Client: Which surface of the Cyanovirin-N homolog from Tuber borchii does this antibody Fv cover?

Target: MSYADSSRNAVLTNGGRTLRAECRNADGNWVTSELDLDTCIGNPNGFLGWGMQNFSHSSEDIKLEEGGRKLTCRPKTVDGGFRERQGIDLNRIQNVNGRLVFQ

Starting design: VH: EVQLVQSGAEVKKPGASVKVSCKASGYTITKYAHHWVRQAPGQGLEWIGGIILGFGLIFYRRKFQGRVTMTADTSTSTVYMELSSLRSEDTAVYYCARGRKSPYDFAYWGQGTLVTVSS VL: DVQVTQSPSSLSASVGDRVTITCRSSESLVTYDGHNLLSWYLHKPGKAPQLLIYEGSNRASGVPDRFSGSGSGTDFTLTISSLQPEDFATYYCQQLFFGPFTFGQGTKVEIK

Predicted complex (target, then binder):
Amino acid sequence: MSYADSSRNAVLTNGGRTLRAECRNADGNWVTSELDLDTCIGNPNGFLGWGMQNFSHSSEDIKLEEGGRKLTCRPKTVDGGFRERQGIDLNRIQNVNGRLVFQ
Amino acid sequence: EVQLVQSGAEVKKPGASVKVSCKASGYTITKYAHHWVRQAPGQGLEWIGGIILGFGLIFYRRKFQGRVTMTADTSTSTVYMELSSLRSEDTAVYYCARGRKSPYDFAYWGQGTLVTVSS
Amino acid sequence: DVQVTQSPSSLSASVGDRVTITCRSSESLVTYDGHNLLSWYLHKPGKAPQLLIYEGSNRASGVPDRFSGSGSGTDFTLTISSLQPEDFATYYCQQLFFGPFTFGQGTKVEIK
Repeated sequence: MSYADSSRNAVLTNGGRTLRAECRNADGNWVTSELDLDTCIGNPNGFLGWGMQNFSHSSEDIKLEEGGRKLTCRPKTVDGGFRERQGIDLNRIQNVNGRLVFQ
Repeated sequence: EVQLVQSGAEVKKPGASVKVSCKASGYTITKYAHHWVRQAPGQGLEWIGGIILGFGLIFYRRKFQGRVTMTADTSTSTVYMELSSLRSEDTAVYYCARGRKSPYDFAYWGQGTLVTVSS
Repeated sequence: DVQVTQSPSSLSASVGDRVTITCRSSESLVTYDGHNLLSWYLHKPGKAPQLLIYEGSNRASGVPDRFSGSGSGTDFTLTISSLQPEDFATYYCQQLFFGPFTFGQGTKVEIK
């Protein structure tokens, strides 16, 4: 399950750190919601991972792909340089009554 | 020759704090992730948290958040873990470990520091 | 938190035996570009843990050929092809894809 199953017009804002989408709430209305992905995604050393922080501080060229279902970027390694494009499936982000939530 | 040398054993009372040091040699500490792992008597290994100085990233296991602080001093090539509000269940051997460049597995370990919390 | 569960919790074996330990993750540990972020460690009382296998199948430097790792995604296996006297220890798997970086509960390998 993904927020994308019940949301539309997903974009990244704030240089790629913020996910913004119109999420369908329990009443059937579309509500704009944002989630700061730096609260739930990190780059520990050239890989994107859940349950960590601040991936955007060490990543370039941050994009949404596959209709908002994947986040991709070029993450930096601690010894310098950037890895080839990496991604993470946004299947840990849910639409809970019109609100984007990391679960 | 990568080495991690930890401070000596500590005996603490409940409610106190402990700060364990991990002096690194053979590399530049800002280039690697450093982690803290503990093993209580009769238990398995438990990850506490990690620090990546080059990214300014510090991350703790939730159960320790609010009680643990990880810091480093680049001038002495030393990383630290401080655990406050100690309880008897915090009695354990505490290890520092260094990740590889990429990926971040725990390739190098300190010798361990026994922390005993007793009334 | 992502759970990793080892099987068996303990086993008895003789020198020369083939030993197989499994690790199952509650979530897939494969990255976007196909890396399995799972490691195996050997741990003896009074000593620091020793990395044996990284990224599911790669032997760490200095680790004998008798140790091998296999598996992908959620299911991983450590194999010791011919158990030696120094291999009696507790073995841990660890996932490194999801914070917190959880260890399995351990598998104690004892002399029969």

Consultant: Mainly the target's loop from N43 to Q53, plus a patch from T72 to R92, numbering each chain sequentially. All structures and binding effects here are computed, not measured, and may be mistaken.

Client: Is binding worse or better with heavy-chain S to Y at position 102 and light-chain F to W at position 101?

Consultant: Slightly better, by prediction, so this becomes the working design. The tyrosine rests against target T77 and R83, which serine only grazes. The tryptophan keeps target M52 and adds P44. Either larger ring may help.

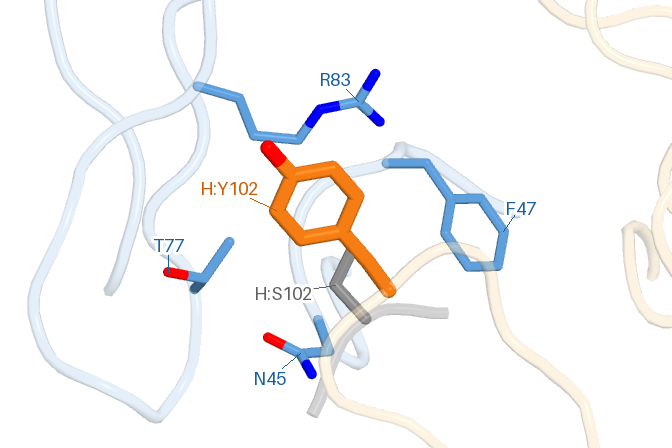
Heavy-chain S to Y at position 102, old side chain gray and new orange, with target T77 and R83 in blue. Here and below, any dashes link polar atoms that lie close in one sampled model; the discussion ignores those that don't recur across predictions.

Client: Is affinity gained or lost with heavy-chain L to D at position 57 and Y to L at position 104, plus light-chain H to R at position 35?

Consultant: Predicted affinity rises, and all three carry forward. The arginine lies against target F47, despite the positive R83 nearby. Leucine 104 keeps F47 but gives up P44 and N45, while position 57 stays peripheral. No single substitution can be credited.

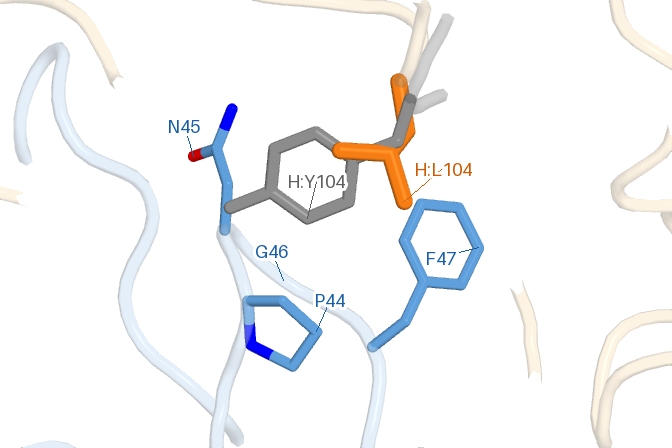
Heavy-chain Y to L at position 104, with target P44, N45 and F47.

Client: Does the variant with light-chain Y to W at position 32 and G to A at position 99 retain less affinity?

Consultant: No, predicted affinity is similar, so the working design stands. Tryptophan covers tyrosine's target patch of K70, T72, Q86 and G87, but misses R85. Alanine keeps the backbone hydrogen bond to target W50 and adds G51.

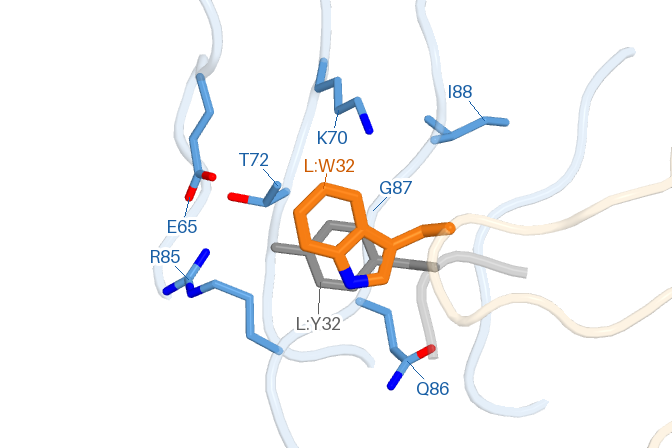
Light-chain Y to W at position 32, with target K70, T72 and Q86.

Client: Does heavy-chain G to Q at position 99, with light-chain Y to W at position 32, damage the interface?

Consultant: Probably, in the predictions, so neither is kept. Glutamine gains a hydrogen bond to target P44's backbone, but heavy-chain K101 loses its bond to target N45, and light-chain D33 its salt bridge to target R83.

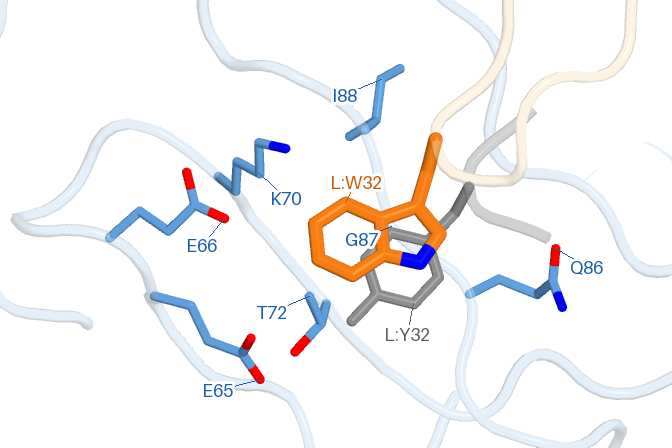
Light-chain Y to W at position 32, with target T72, Q86 and G87.

Client: Does heavy-chain A to G at position 33 hurt or help, alongside light-chain Y to W at position 32 and G to A at position 99?

Consultant: It hurts modelled binding, and the variant is dropped. The light-chain pair alone is neutral, which implicates glycine in this setting. Position 33 makes no lasting target contact either way, so contacts don't explain it.

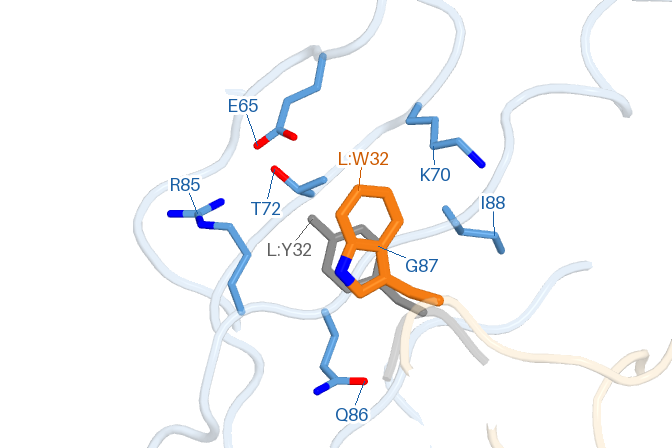
Light-chain Y to W at position 32, with target K70, R85 and Q86.

Client: Is the binder improved by heavy-chain F to L at position 55 and Y to H at position 102, plus light-chain W to Y at position 101?

Consultant: Apparently not; predicted binding is level, and none is kept. Leucine loses target S58 and T77, histidine hydrogen-bonds to D79, and tyrosine still covers P44 and M52. Gains and losses may cancel.

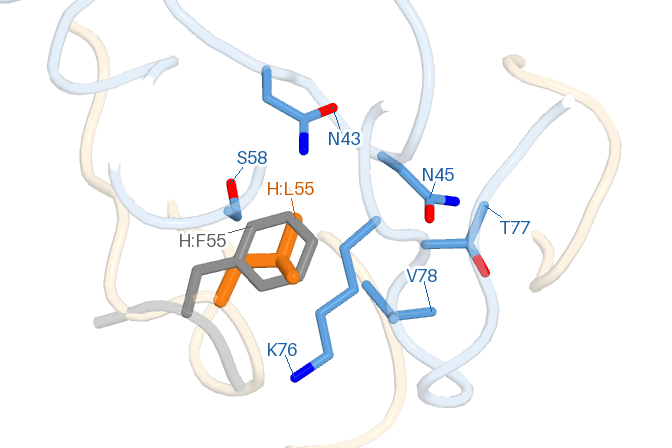
Heavy-chain F to L at position 55, with target S58, K76, T77 and V78.

Client: Is binding worse or better with heavy-chain R to N at position 100 and light-chain F to I at position 98?

Consultant: Neither, as computed, so the working design stays. Position 100 still only brushes target N45, and isoleucine preserves the hydrophobic contact with target W50.

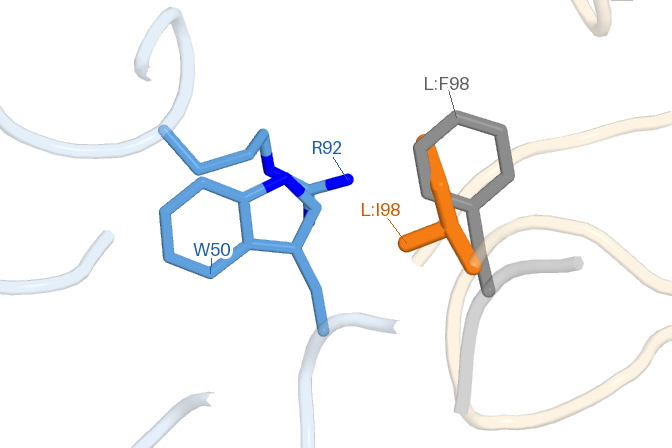
Light-chain F to I at position 98, with target W50 and R92.

Client: Is affinity gained or lost with heavy-chain I to S at position 52 and light-chain Y to E at position 32?

Consultant: Predicted affinity falls sharply, and both are discarded. No reliable bound arrangement emerges. Isoleucine covers target P44 and tyrosine the patch around Q86; smaller, polar replacements plausibly cannot.

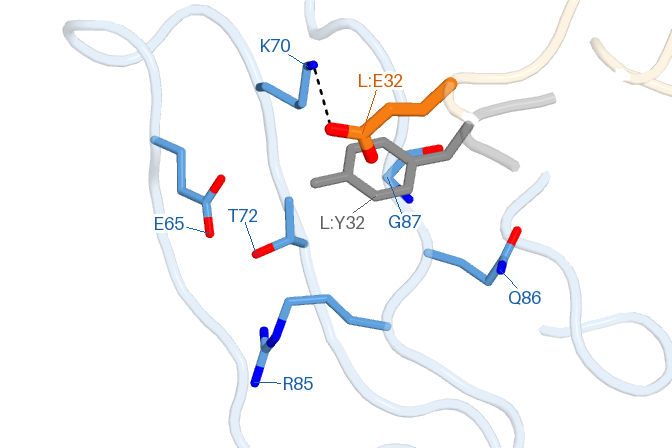
Light-chain Y to E at position 32, with target K70, T72 and Q86.

Client: Is less affinity retained with heavy-chain L to M at position 104, plus light-chain Y to L at position 32 and R to M at position 35?

Consultant: Yes, less is expected, so none is kept. Methionine 104 shifts from target F47 to P44, while methionine 35 keeps F47. Leucine gains target I88 but loses T72, R85 and Q86, suggesting that a flat ring fits there better.

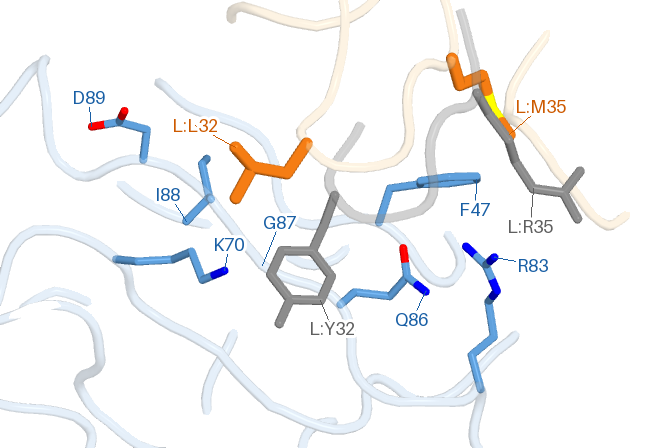
Light-chain Y to L at position 32 and R to M at position 35, with target F47, K70 and I88.

Client: Do heavy-chain R to K at position 100 and light-chain Y to W at position 32 damage the interface?

Consultant: No, modelled binding holds, though neither is adopted. Lysine preserves the charge and faint touch on target N45. Tryptophan keeps only target Q86 and G87, apparently enough.

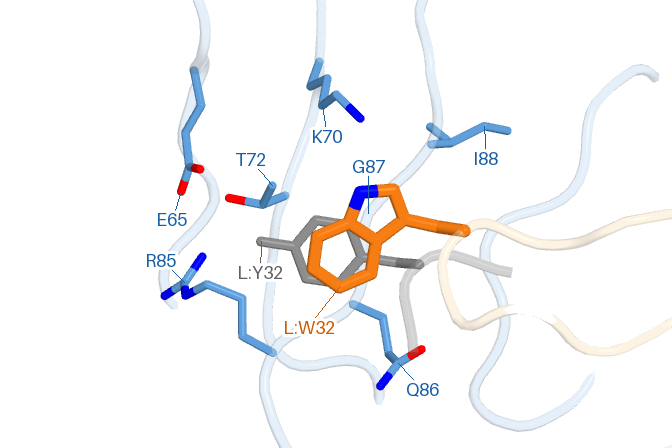
Light-chain Y to W at position 32, with target Q86 and G87.

Client: Do heavy-chain L to G at position 104 and light-chain Y to Q at position 32 hurt or help?

Consultant: They hurt predicted binding badly and are dropped. The binder cannot be placed with confidence, perhaps because it loses both the leucine on target F47 and the aromatic ring.

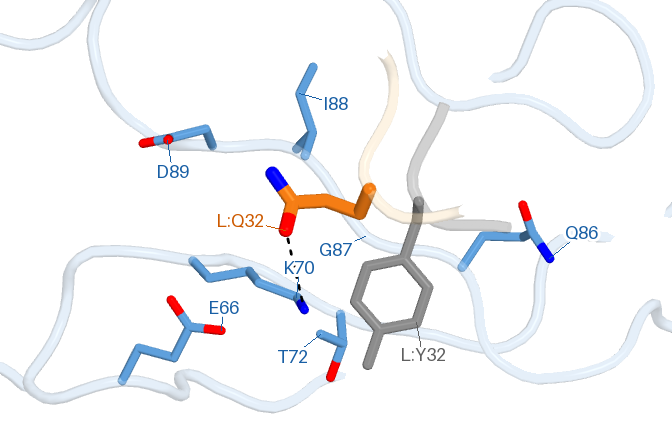
Light-chain Y to Q at position 32, with target K70, T72 and Q86.

Client: Is the binder improved by light-chain V to L at position 30, Y to W at position 32 and G to A at position 99?

Consultant: It appears not; computed binding worsens, and the working design stands. Leucine is the only addition to a neutral pair, yet, like valine, has no stable target contact. Its effect may be indirect: heavy-chain F59 leaves target M52, and light-chain L37 leaves target F47.

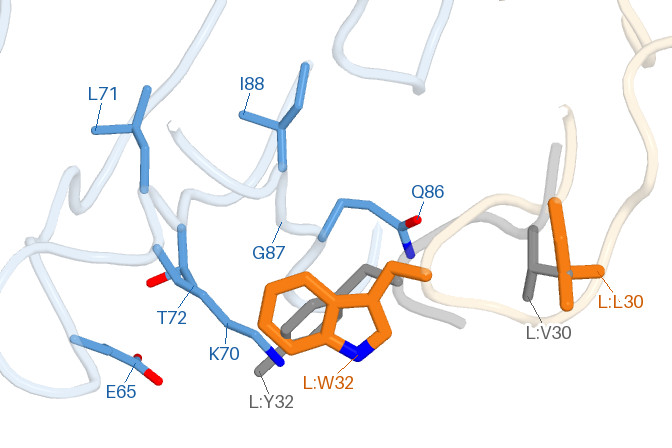
Light-chain V to L at position 30 and Y to W at position 32, with target T72 and Q86.

Client: Is binding worse or better with heavy-chain R to L at position 100 and K to N at position 101?

Consultant: Far worse, by prediction, so both go. No dependable complex emerges. The lysine lies against acidic target D79, and its backbone bonds to N45. Since position 100 tolerates losing its charge to asparagine, I suspect the lysine's loss, though leucine could contribute.

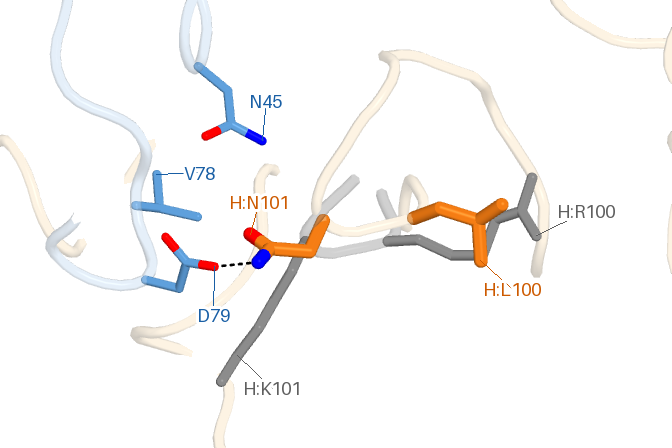
Heavy-chain R to L at position 100 and K to N at position 101, with target N45 and D79.

Client: Is affinity gained or lost with light-chain T to M at position 31 and Y to N at position 32?

Consultant: A large loss is predicted, and neither is kept. The original residues cover target F47 and the Q86 patch; the variant has no convincing placement. Removing the ring is again a plausible cause.

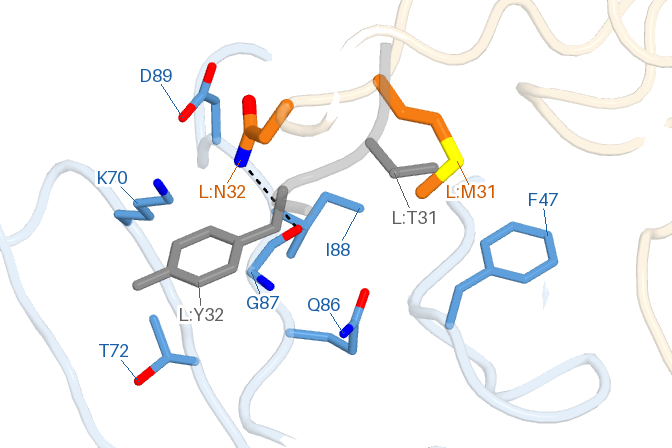
Light-chain T to M at position 31 and Y to N at position 32, with target F47 and Q86.

Client: Is less affinity retained with heavy-chain D to A at position 57 and Y to D at position 102?

Consultant: Yes, modelled affinity drops, so the working design stays. Alanine loses only glancing contacts. The new aspartate forms a salt bridge with target R83, but light-chain D33 loses its own, so the ring may be sacrificed for no net gain in charge pairing.

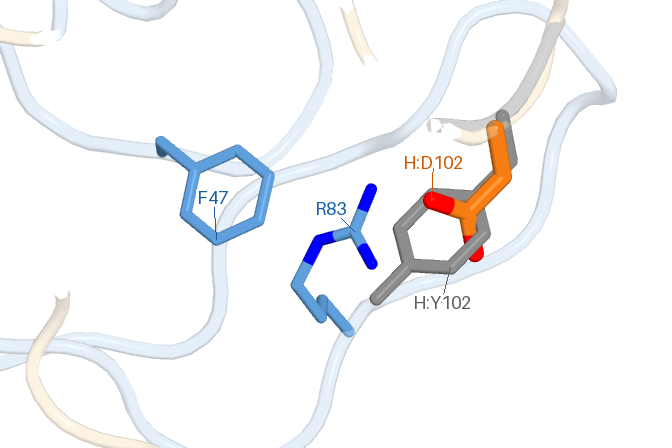
Heavy-chain Y to D at position 102, with target F47 and R83.

Client: Do heavy-chain P to S at position 103 and light-chain G to A at position 99 damage the interface?

Consultant: No, predicted binding benefits greatly, and both join the working design. Proline makes no lasting contact and lacks an amide hydrogen, whereas serine's backbone bonds to target N45. Alanine adds target G51 and M52, and heavy-chain Y102 now bonds to target D79. Earlier variants with this alanine show no gain, hinting at serine or the combination.

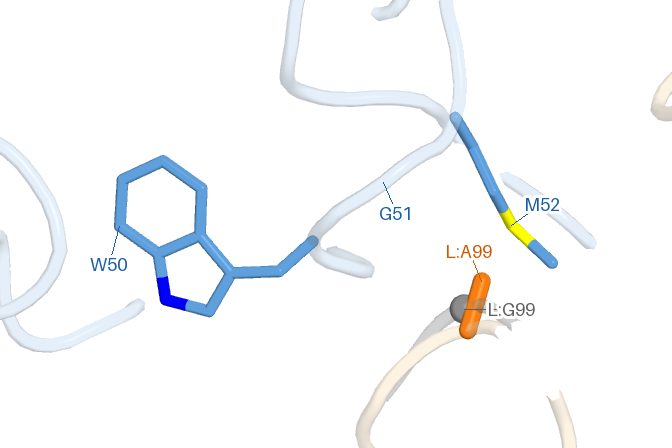
Light-chain G to A at position 99, with target W50, G51 and M52.

Client: On this background, do heavy-chain G to Q at position 99 and light-chain Y to W at position 32 hurt or help?

Consultant: They help modelled binding and carry forward. Glutamine again reaches target P44's backbone, while tryptophan keeps the Q86 patch but loses E65 and K70. This time heavy-chain K101 keeps its bond to target N45, so perhaps the loop accommodates glutamine better without proline.

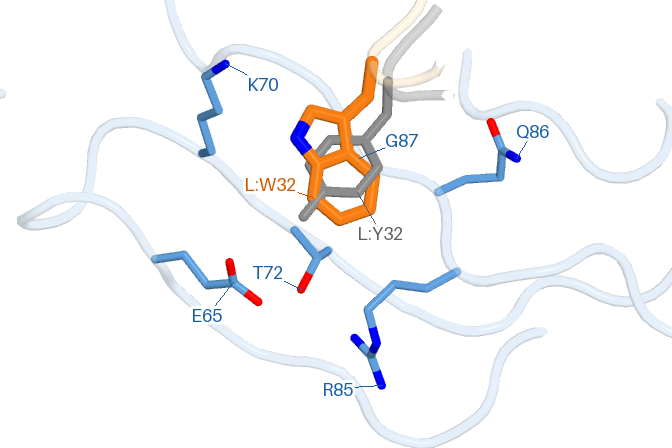
Light-chain Y to W at position 32, with target T72, R85 and Q86.

Client: Is the binder improved by heavy-chain D to A at position 57 and Y to D at position 102, plus light-chain R to Y at position 35?

Consultant: It appears not; predicted binding is far worse, and none is kept. Position 35 still covers target F47, and position 57 has little contact to lose. Aspartate 102, however, replaces a hydrogen bond to target D79 with likely repulsion.

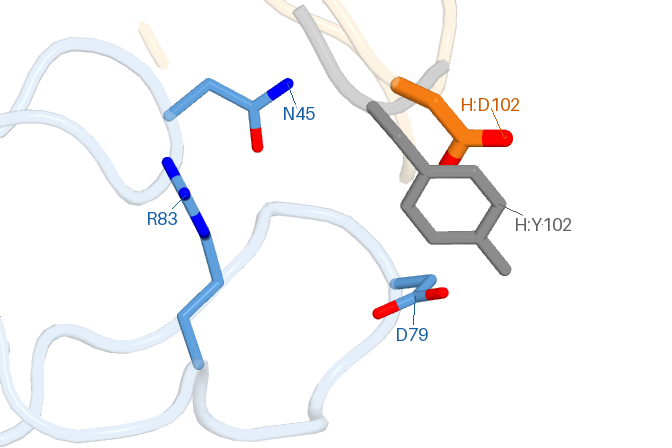
Heavy-chain Y to D at position 102, with target D79 and R83.

Client: Is binding worse or better with heavy-chain T to N at position 28 and A to G at position 33, plus light-chain T to V at position 31?

Consultant: Better, as computed, and all are kept. Valine offers target F47 a more hydrophobic partner than threonine, and light-chain F97 gains packing against target W50. Neither new heavy-chain residue holds a target contact, and the glycine appears earlier in a worse variant, so credit is uncertain.

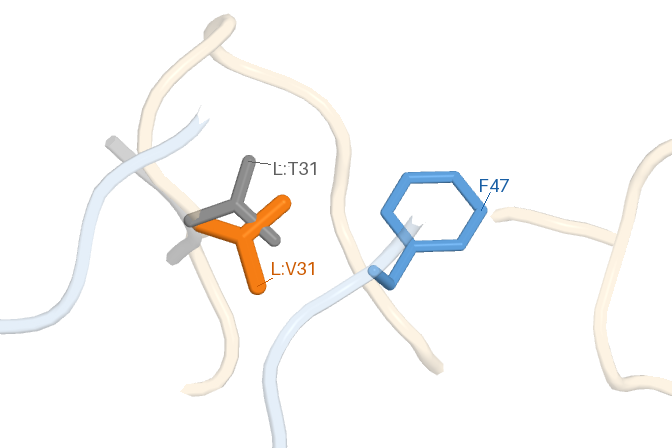
Light-chain T to V at position 31, with target F47.

Client: Which design is best overall?

Consultant: That one, predicted to bind far better than the start: VH: EVQLVQSGAEVKKPGASVKVSCKASGYNITKYGHHWVRQAPGQGLEWIGGIILGFGDIFYRRKFQGRVTMTADTSTSTVYMELSSLRSEDTAVYYCARQRKYSLDFAYWGQGTLVTVSS VL: DVQVTQSPSSLSASVGDRVTITCRSSESLVVWDGRNLLSWYLHKPGKAPQLLIYEGSNRASGVPDRFSGSGSGTDFTLTISSLQPEDFATYYCQQLFFAPWTFGQGTKVEIK

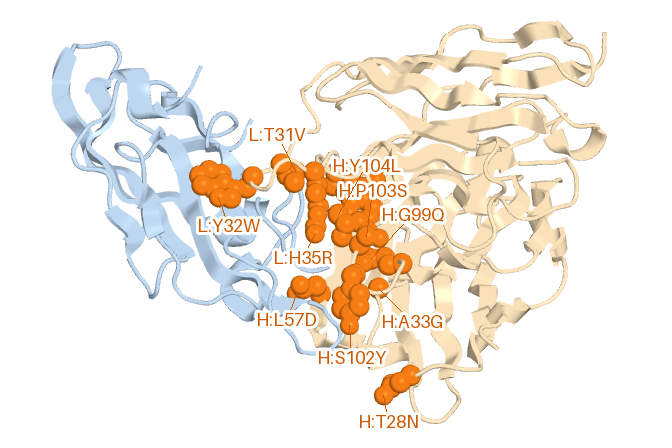
The final complex, target pale blue and binder pale orange, with side chains that differ from the start as orange spheres.

Client: What does this target want from a binder?

Consultant: The predictions favor hydrophobic cover: heavy-chain I52 and light-chain W101 on target P44, heavy-chain L104 and light-chain V31 on target F47, and light-chain F97 and F98 on target W50. They favor hydrogen bonds from heavy-chain Q99 to target P44, from the heavy-chain K101 and S103 backbones to target N45, and from the backbone of the small light-chain A99 to target W50.

They also prefer an aromatic at light-chain position 32 and a hydrogen-bonding ring at heavy-chain position 102. They argue against aspartate at heavy-chain 102, proline at 103, and stripping away heavy-chain I52, K101 or L104, although these lessons come from combined substitutions and can depend on the background.